Substitutions in an antibody Fv against UPF0102 protein ENV77_04400

The target is UPF0102 protein ENV77_04400 from a Hydrogenedentes bacterium.

Target sequence: MNRVFSYIFSILQKIFPFDLKPISRTQDLGRAGELEAERFLKNAGLSIVDRNVRVGKFEIDLIAKDGDEIIFVEVKTRRSDKWGYPEGSVDYKKQKALKKAGRYYFLKHCNQKQTYRFDIIAITCEPTISIEWIKNAF

Starting Fv, numbered sequentially along each chain: VH: QVQLQESGPGLVKPSETLSLTCTVSGGLDEDDLWTWIRQPPGKGLEWIGYILIDVGALYNPSLKSRVTISVDTSKSQFSLKLSSVTAADTAVYYCATTKDDGYGDGEVLYVWGHGTTVTVSS VL: DIQMTQSPSSVSASVGDRVTITCRASQGIDSWVAWYQQKPGKAPKLLIYAASTLQSGVPSRFSGSGSGTDFTLTISSLQPEDFATYYCQQMFQWLPTFGQGTKVEIK

All structures and binding effects here come from prediction, and none has been measured.

The first step models VH V55S, D100W and D105Y together, and the predicted complex is greatly destabilized. In the starting design, VH Val55 in CDR-H2 sits against target Phe58, Lys100 and Tyr104. In CDR-H3, Asp100 forms a salt bridge with target Arg103 and Asp105 grazes target Gln112. Serine offers less nonpolar surface and the aromatics need more room, but the variant has no reliable pose to show which matters.

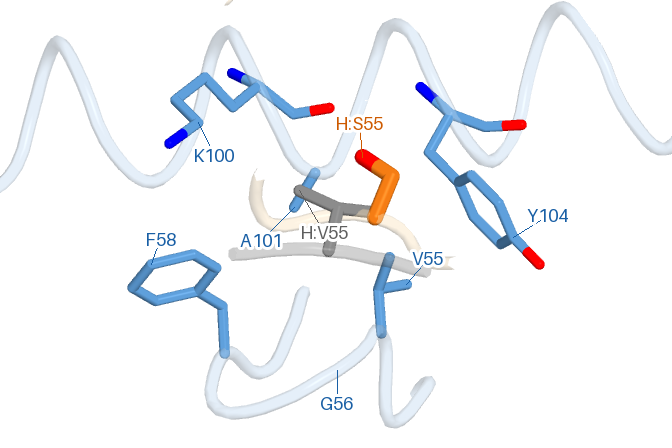
VH V55S overlaid on the earlier pose near target Phe58, Lys100 and Tyr104, with the old side chain gray, the new one orange and target residues blue. Here and below, any dashes link polar atoms that lie close in one sampled model; the text follows the consensus of the predictions, so the two can differ.

With VH L52F, D54N and L58K, all in CDR-H2, predicted engagement of the target wanes sharply. VH Leu52 normally rests on target Lys100 and Tyr104, Asp54 on Lys57 and Phe58, and Leu58 on Lys108. Removing an acid and adding a lysine beside so many target lysines could be unfavorable, though the model cannot place this variant confidently.

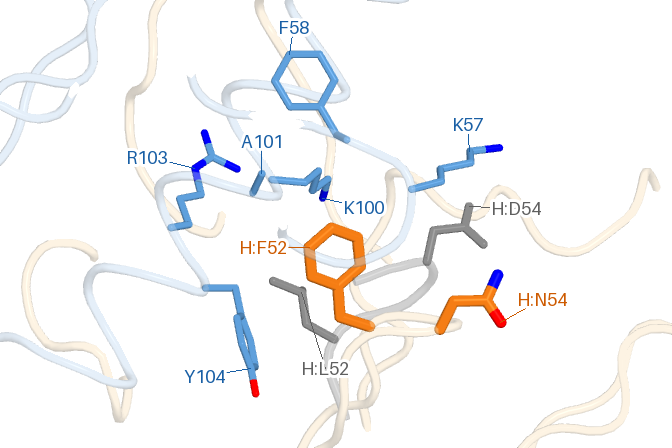
VH L52F and D54N with target Lys57, Phe58, Lys100 and Tyr104.

VH D100L alone gives a binder predicted to be comparable to the starting one. Leucine gives up the salt bridge but still lies against target Arg103 and also reaches Leu107. Nonpolar contact may be making up for the lost charge pair. The starting sequence remains the working design.

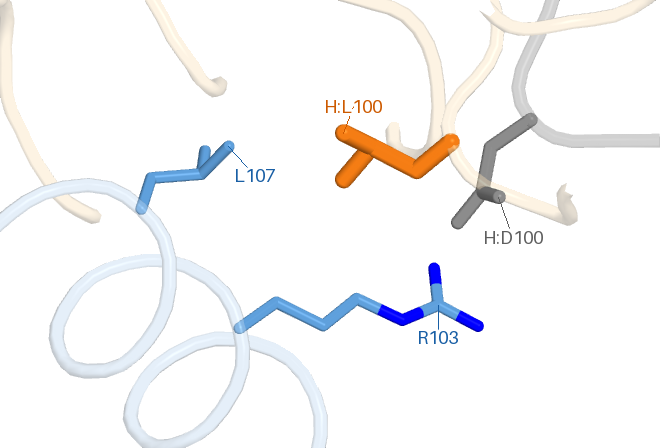
VH D100L with target Arg103 and Leu107.

When VH D54E, G56L and G106Y are modeled, the complex becomes far less stable. VH Asp54 lies against target Lys57 and Phe58, Gly56 only brushes target Tyr104, and Gly106 has no steady partner. Every replacement is larger, and glycine allows loop conformations that other residues disfavor. Crowding or strain is plausible, but there is no dependable pose to check.

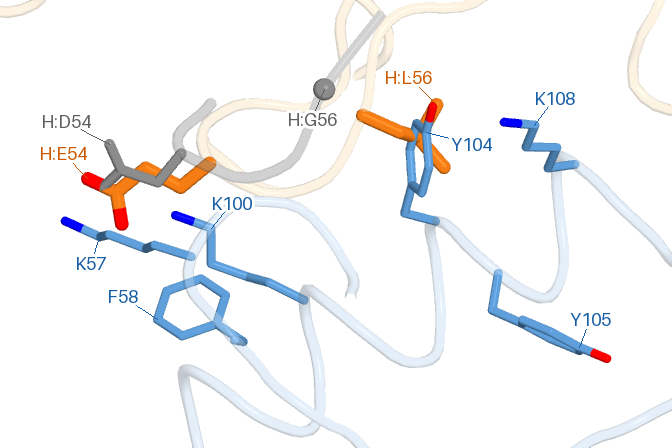
VH D54E and G56L overlaid on the earlier pose near target Lys57, Phe58, Lys100 and Tyr104.

Next is VH D105T, and predicted engagement intensifies. Threonine grazes target Gln112 just as aspartate did, so the local contact does not explain the gain. Elsewhere, VH Leu52 picks up target Arg103 and VL Phe92 settles against Gln112. VH Ile53 loses its backbone hydrogen bond to target Lys100, and VH Asp54 leaves Lys57 and Phe58. This becomes the working design.

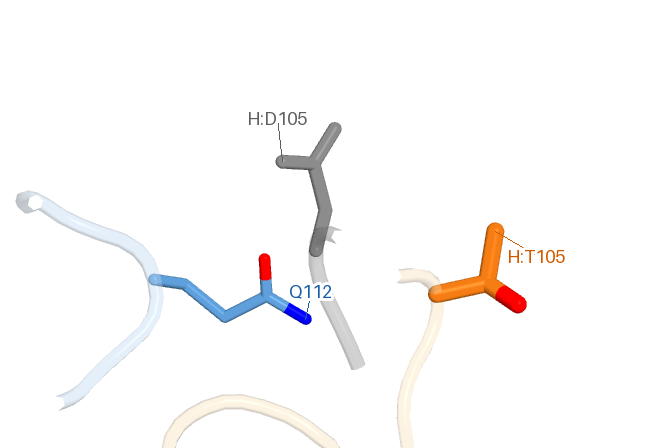
VH D105T with target Gln112.

The binder with VH I53K is a weaker predicted hit than the working design. Either side chain at this CDR-H2 position makes only glancing contact with target Lys100. However, VH Glu30 loses its salt bridge to target Lys96, and VH Leu52 comes off Tyr104. An added positive charge may sit poorly near this basic surface, so isoleucine stays.

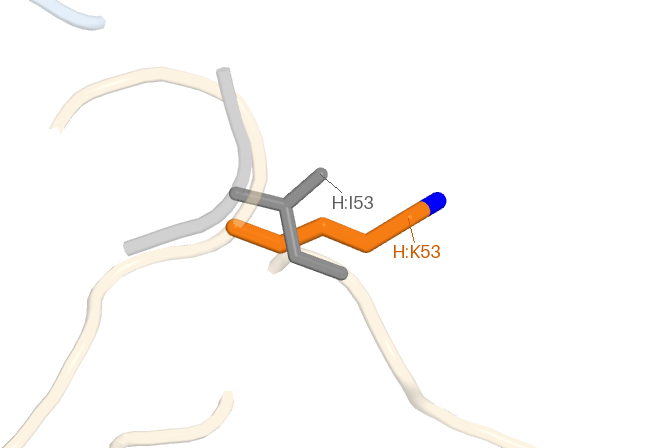
VH I53K, with no target residue near enough to be drawn.

Modeling VH L58M and D100N with VL F92P destabilizes the complex. VH Met58 keeps leucine's contacts with target Tyr104, Leu107 and Lys108, while Asn100 loses what had become a faint touch on Arg103. VL Phe92, in CDR-L3, had covered target Asn111, Gln112 and Lys113, with a main-chain hydrogen bond to Gln112. Proline lacks both the aromatic ring and a backbone NH, and it merely skims Arg103.

The pose shifts, making new polar contacts with target Lys96 and Lys100 but pulling VH Leu33 off Leu107 and VH Leu52 off Arg103 and Tyr104. Proline is the natural suspect, though it is not tested alone.

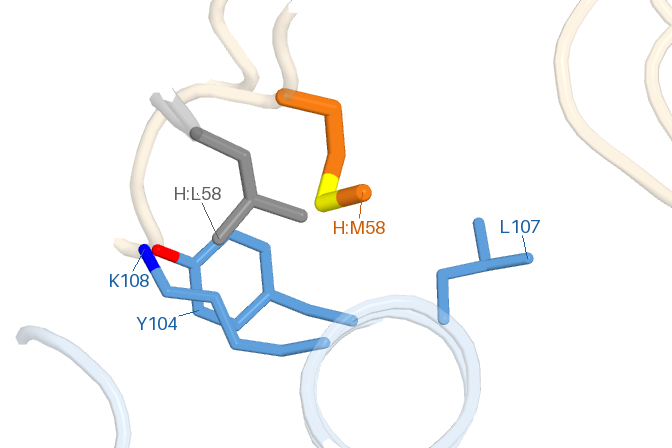
VH L58M with target Tyr104, Leu107 and Lys108.

Combining VH E107P with VL D30S and M91L strengthens predicted engagement. VH Pro107 brushes target Gln112, where glutamate had no steady contact. VL Ser30 drops aspartate's faint contact with target Lys113, and VL Leu91 preserves the backbone hydrogen bond to Gln112. VL Trp94 also loses target Phe106. These contacts hardly account for the improvement, although proline might stiffen CDR-H3 usefully. All three substitutions enter the working design.

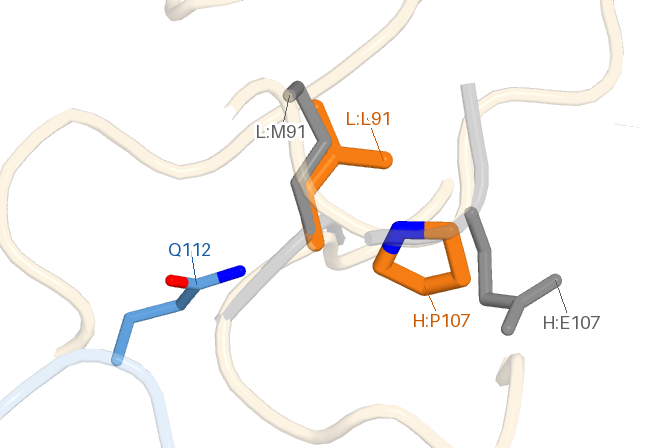
VL M91L and VH E107P with target Gln112.

VH L33V, V55I and L58F together make a much weaker predicted binder. In the working design, VH Leu33 in CDR-H1 meets target Leu107, Val55 meets Lys100 and Tyr104, and Leu58 spans Tyr104, Leu107 and Lys108. The variant yields no trustworthy pose. Since all the replacements are hydrophobic, the result suggests that size and shape matter along this target helix.

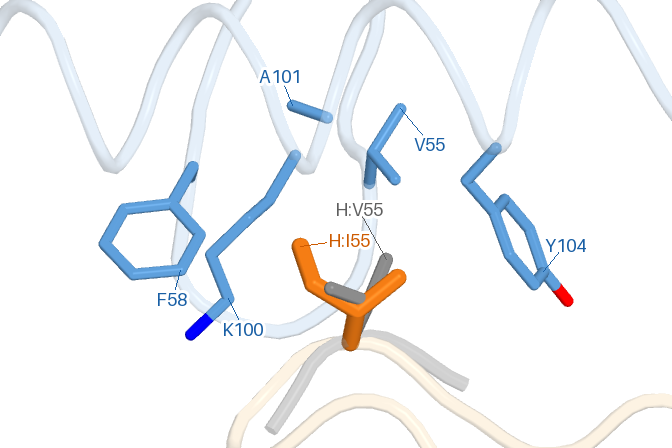
VH V55I with target Phe58, Lys100 and Tyr104.

When VH L33I, Y50L and L58I are modeled, stability is essentially unaffected. VH Ile33 still reaches target Leu107, and Leu50 loses only tyrosine's marginal contact with it. VH Ile58 holds target Tyr104 and Lys108 but lets go of Leu107. Isoleucine has the same volume as leucine, which may be why it is tolerated. The working design is unchanged.

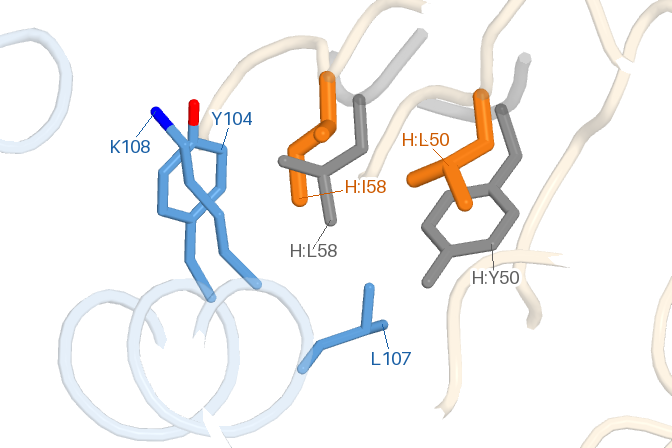
VH L58I and Y50L with target Tyr104, Leu107 and Lys108.

For VH L33Q and L52A with VL F92M, predicted engagement falls steeply. Polar VH Gln33 leaves target Leu107 and only skims Arg103. Small VH Ala52 brushes target Lys100, where leucine had lain against Arg103 and Tyr104. VL Met92 keeps none of phenylalanine's hold on target Asn111, Gln112 and Lys113.

The binder moves, gaining some polar contacts but losing the salt bridges from VH Glu30 and Asp54 to target Lys100. Weakened packing on both helix and loop probably contributes, though no single substitution can be blamed.

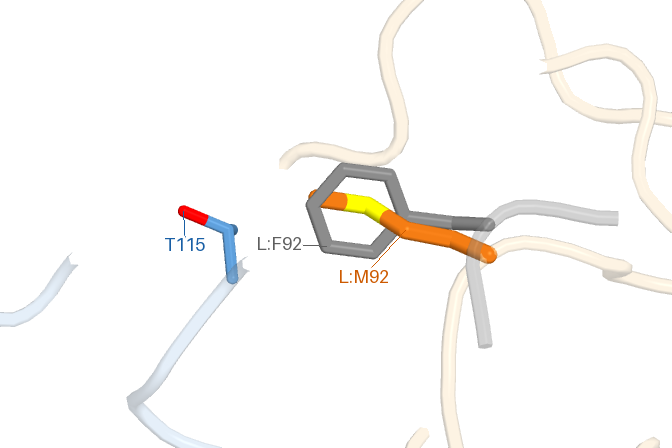
VL F92M near target Thr115, with the old binder overlaid on the new pose.

A binder carrying VH D31Y and Y50I with VL Q93L is predicted to be far weaker than the working design. Beforehand, VH Asp31 has a backbone hydrogen bond with target Arg103, while VH Tyr50 and VL Gln93 just touch target Leu107 and Asn111, respectively. Trading an acid for a bulky ring near arginine could be costly, but without a credible pose the cause stays open.

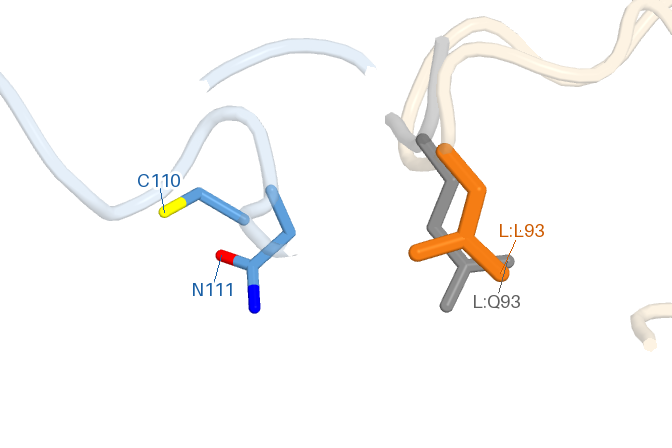
VL Q93L with target Cys110 and Asn111.

With VH L58I, D100G and L109M in the model, the complex is stabilized. This time VH Ile58 retains target Tyr104, Leu107 and Lys108. VH Gly100 grazes Arg103 as aspartate did, and position 109 has no steady target contact either way. The gains appear elsewhere: VH Glu30 makes a backbone hydrogen bond with target Arg103, VH Asp101 presses against that arginine, and VH Asp54 lies along Lys100. Glycine may let CDR-H3 bring Asp101 closer, although its effect is not isolated. The working design takes all three.

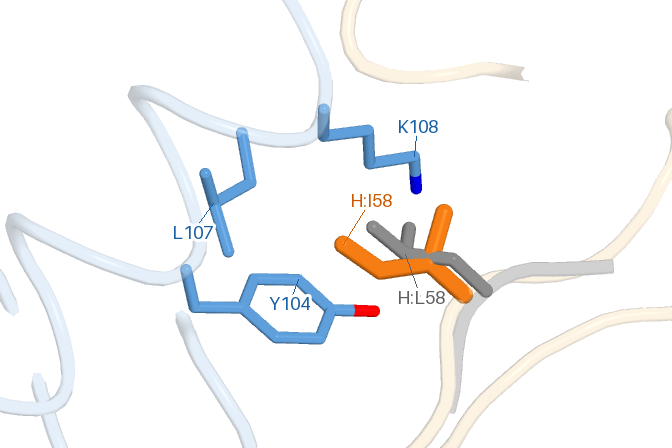
VH L58I with target Tyr104, Leu107 and Lys108.

With VH D54T alone, predicted engagement wanes greatly. Aspartate had both packed against target Lys100 and formed a salt bridge with it, whereas neutral, branched threonine only brushes target Gly56, Lys57 and Phe58. VH Glu30 also loses its bond to target Arg103, and VH Asp101 loses Leu107 and a hydrogen bond to Tyr116. The charge pair probably helps seat the whole binder. The earlier glutamate variant kept the charge and also fared badly, so length may matter too, though it carried other substitutions. Aspartate stays.

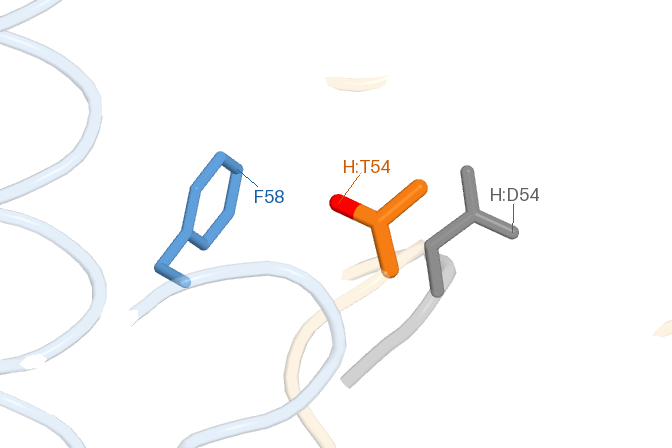
VH D54T near target Phe58, with the old binder overlaid on the new pose.

The best design overall carries VH L58I, D100G, D105T, E107P and L109M with VL D30S and M91L. It is predicted to bind far better than the start, with a confidently modeled interface.

Final Fv: VH: QVQLQESGPGLVKPSETLSLTCTVSGGLDEDDLWTWIRQPPGKGLEWIGYILIDVGAIYNPSLKSRVTISVDTSKSQFSLKLSSVTAADTAVYYCATTKGDGYGTGPVMYVWGHGTTVTVSS VL: DIQMTQSPSSVSASVGDRVTITCRASQGISSWVAWYQQKPGKAPKLLIYAASTLQSGVPSRFSGSGSGTDFTLTISSLQPEDFATYYCQQLFQWLPTFGQGTKVEIK

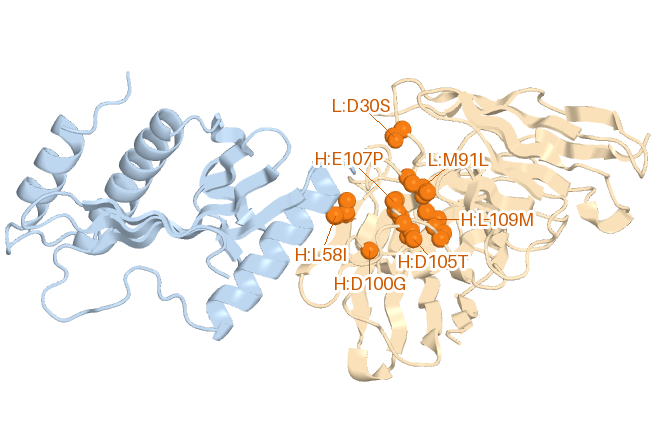
The final complex, with the target pale blue, the binder pale orange and side chains that differ from the start as orange spheres.

On the target helix, the predictions favor medium-sized aliphatic side chains against Tyr104 and Leu107. These come from leucine or isoleucine at VH 33 and 58, VH Leu52 and VH Val55, helped by VL Trp94 on Leu107. On the neighboring target loop, they favor aromatics: VL Phe92 across Asn111 to Lys113, and VL Trp32 and Trp94 against Gln112, which also hydrogen-bonds to the backbone at VL 91 and 92.

Acids are favored where they have a well-placed partner. VH Asp54 pairs with target Lys100 and has the clearest single-substitution evidence. VH Asp101 pairs with target Arg103, which also makes backbone hydrogen bonds with VH Glu30 and Asp31. The acids at VH 100, 105 and 107 and VL 30 appear dispensable.

The predictions argue against replacing VH Asp54 or adding lysine to CDR-H2. More tentatively, since these substitutions come only in groups, they disfavor removing VL Phe92 and putting bulky aromatic, very small or polar side chains in place of the aliphatic ones that meet the helix.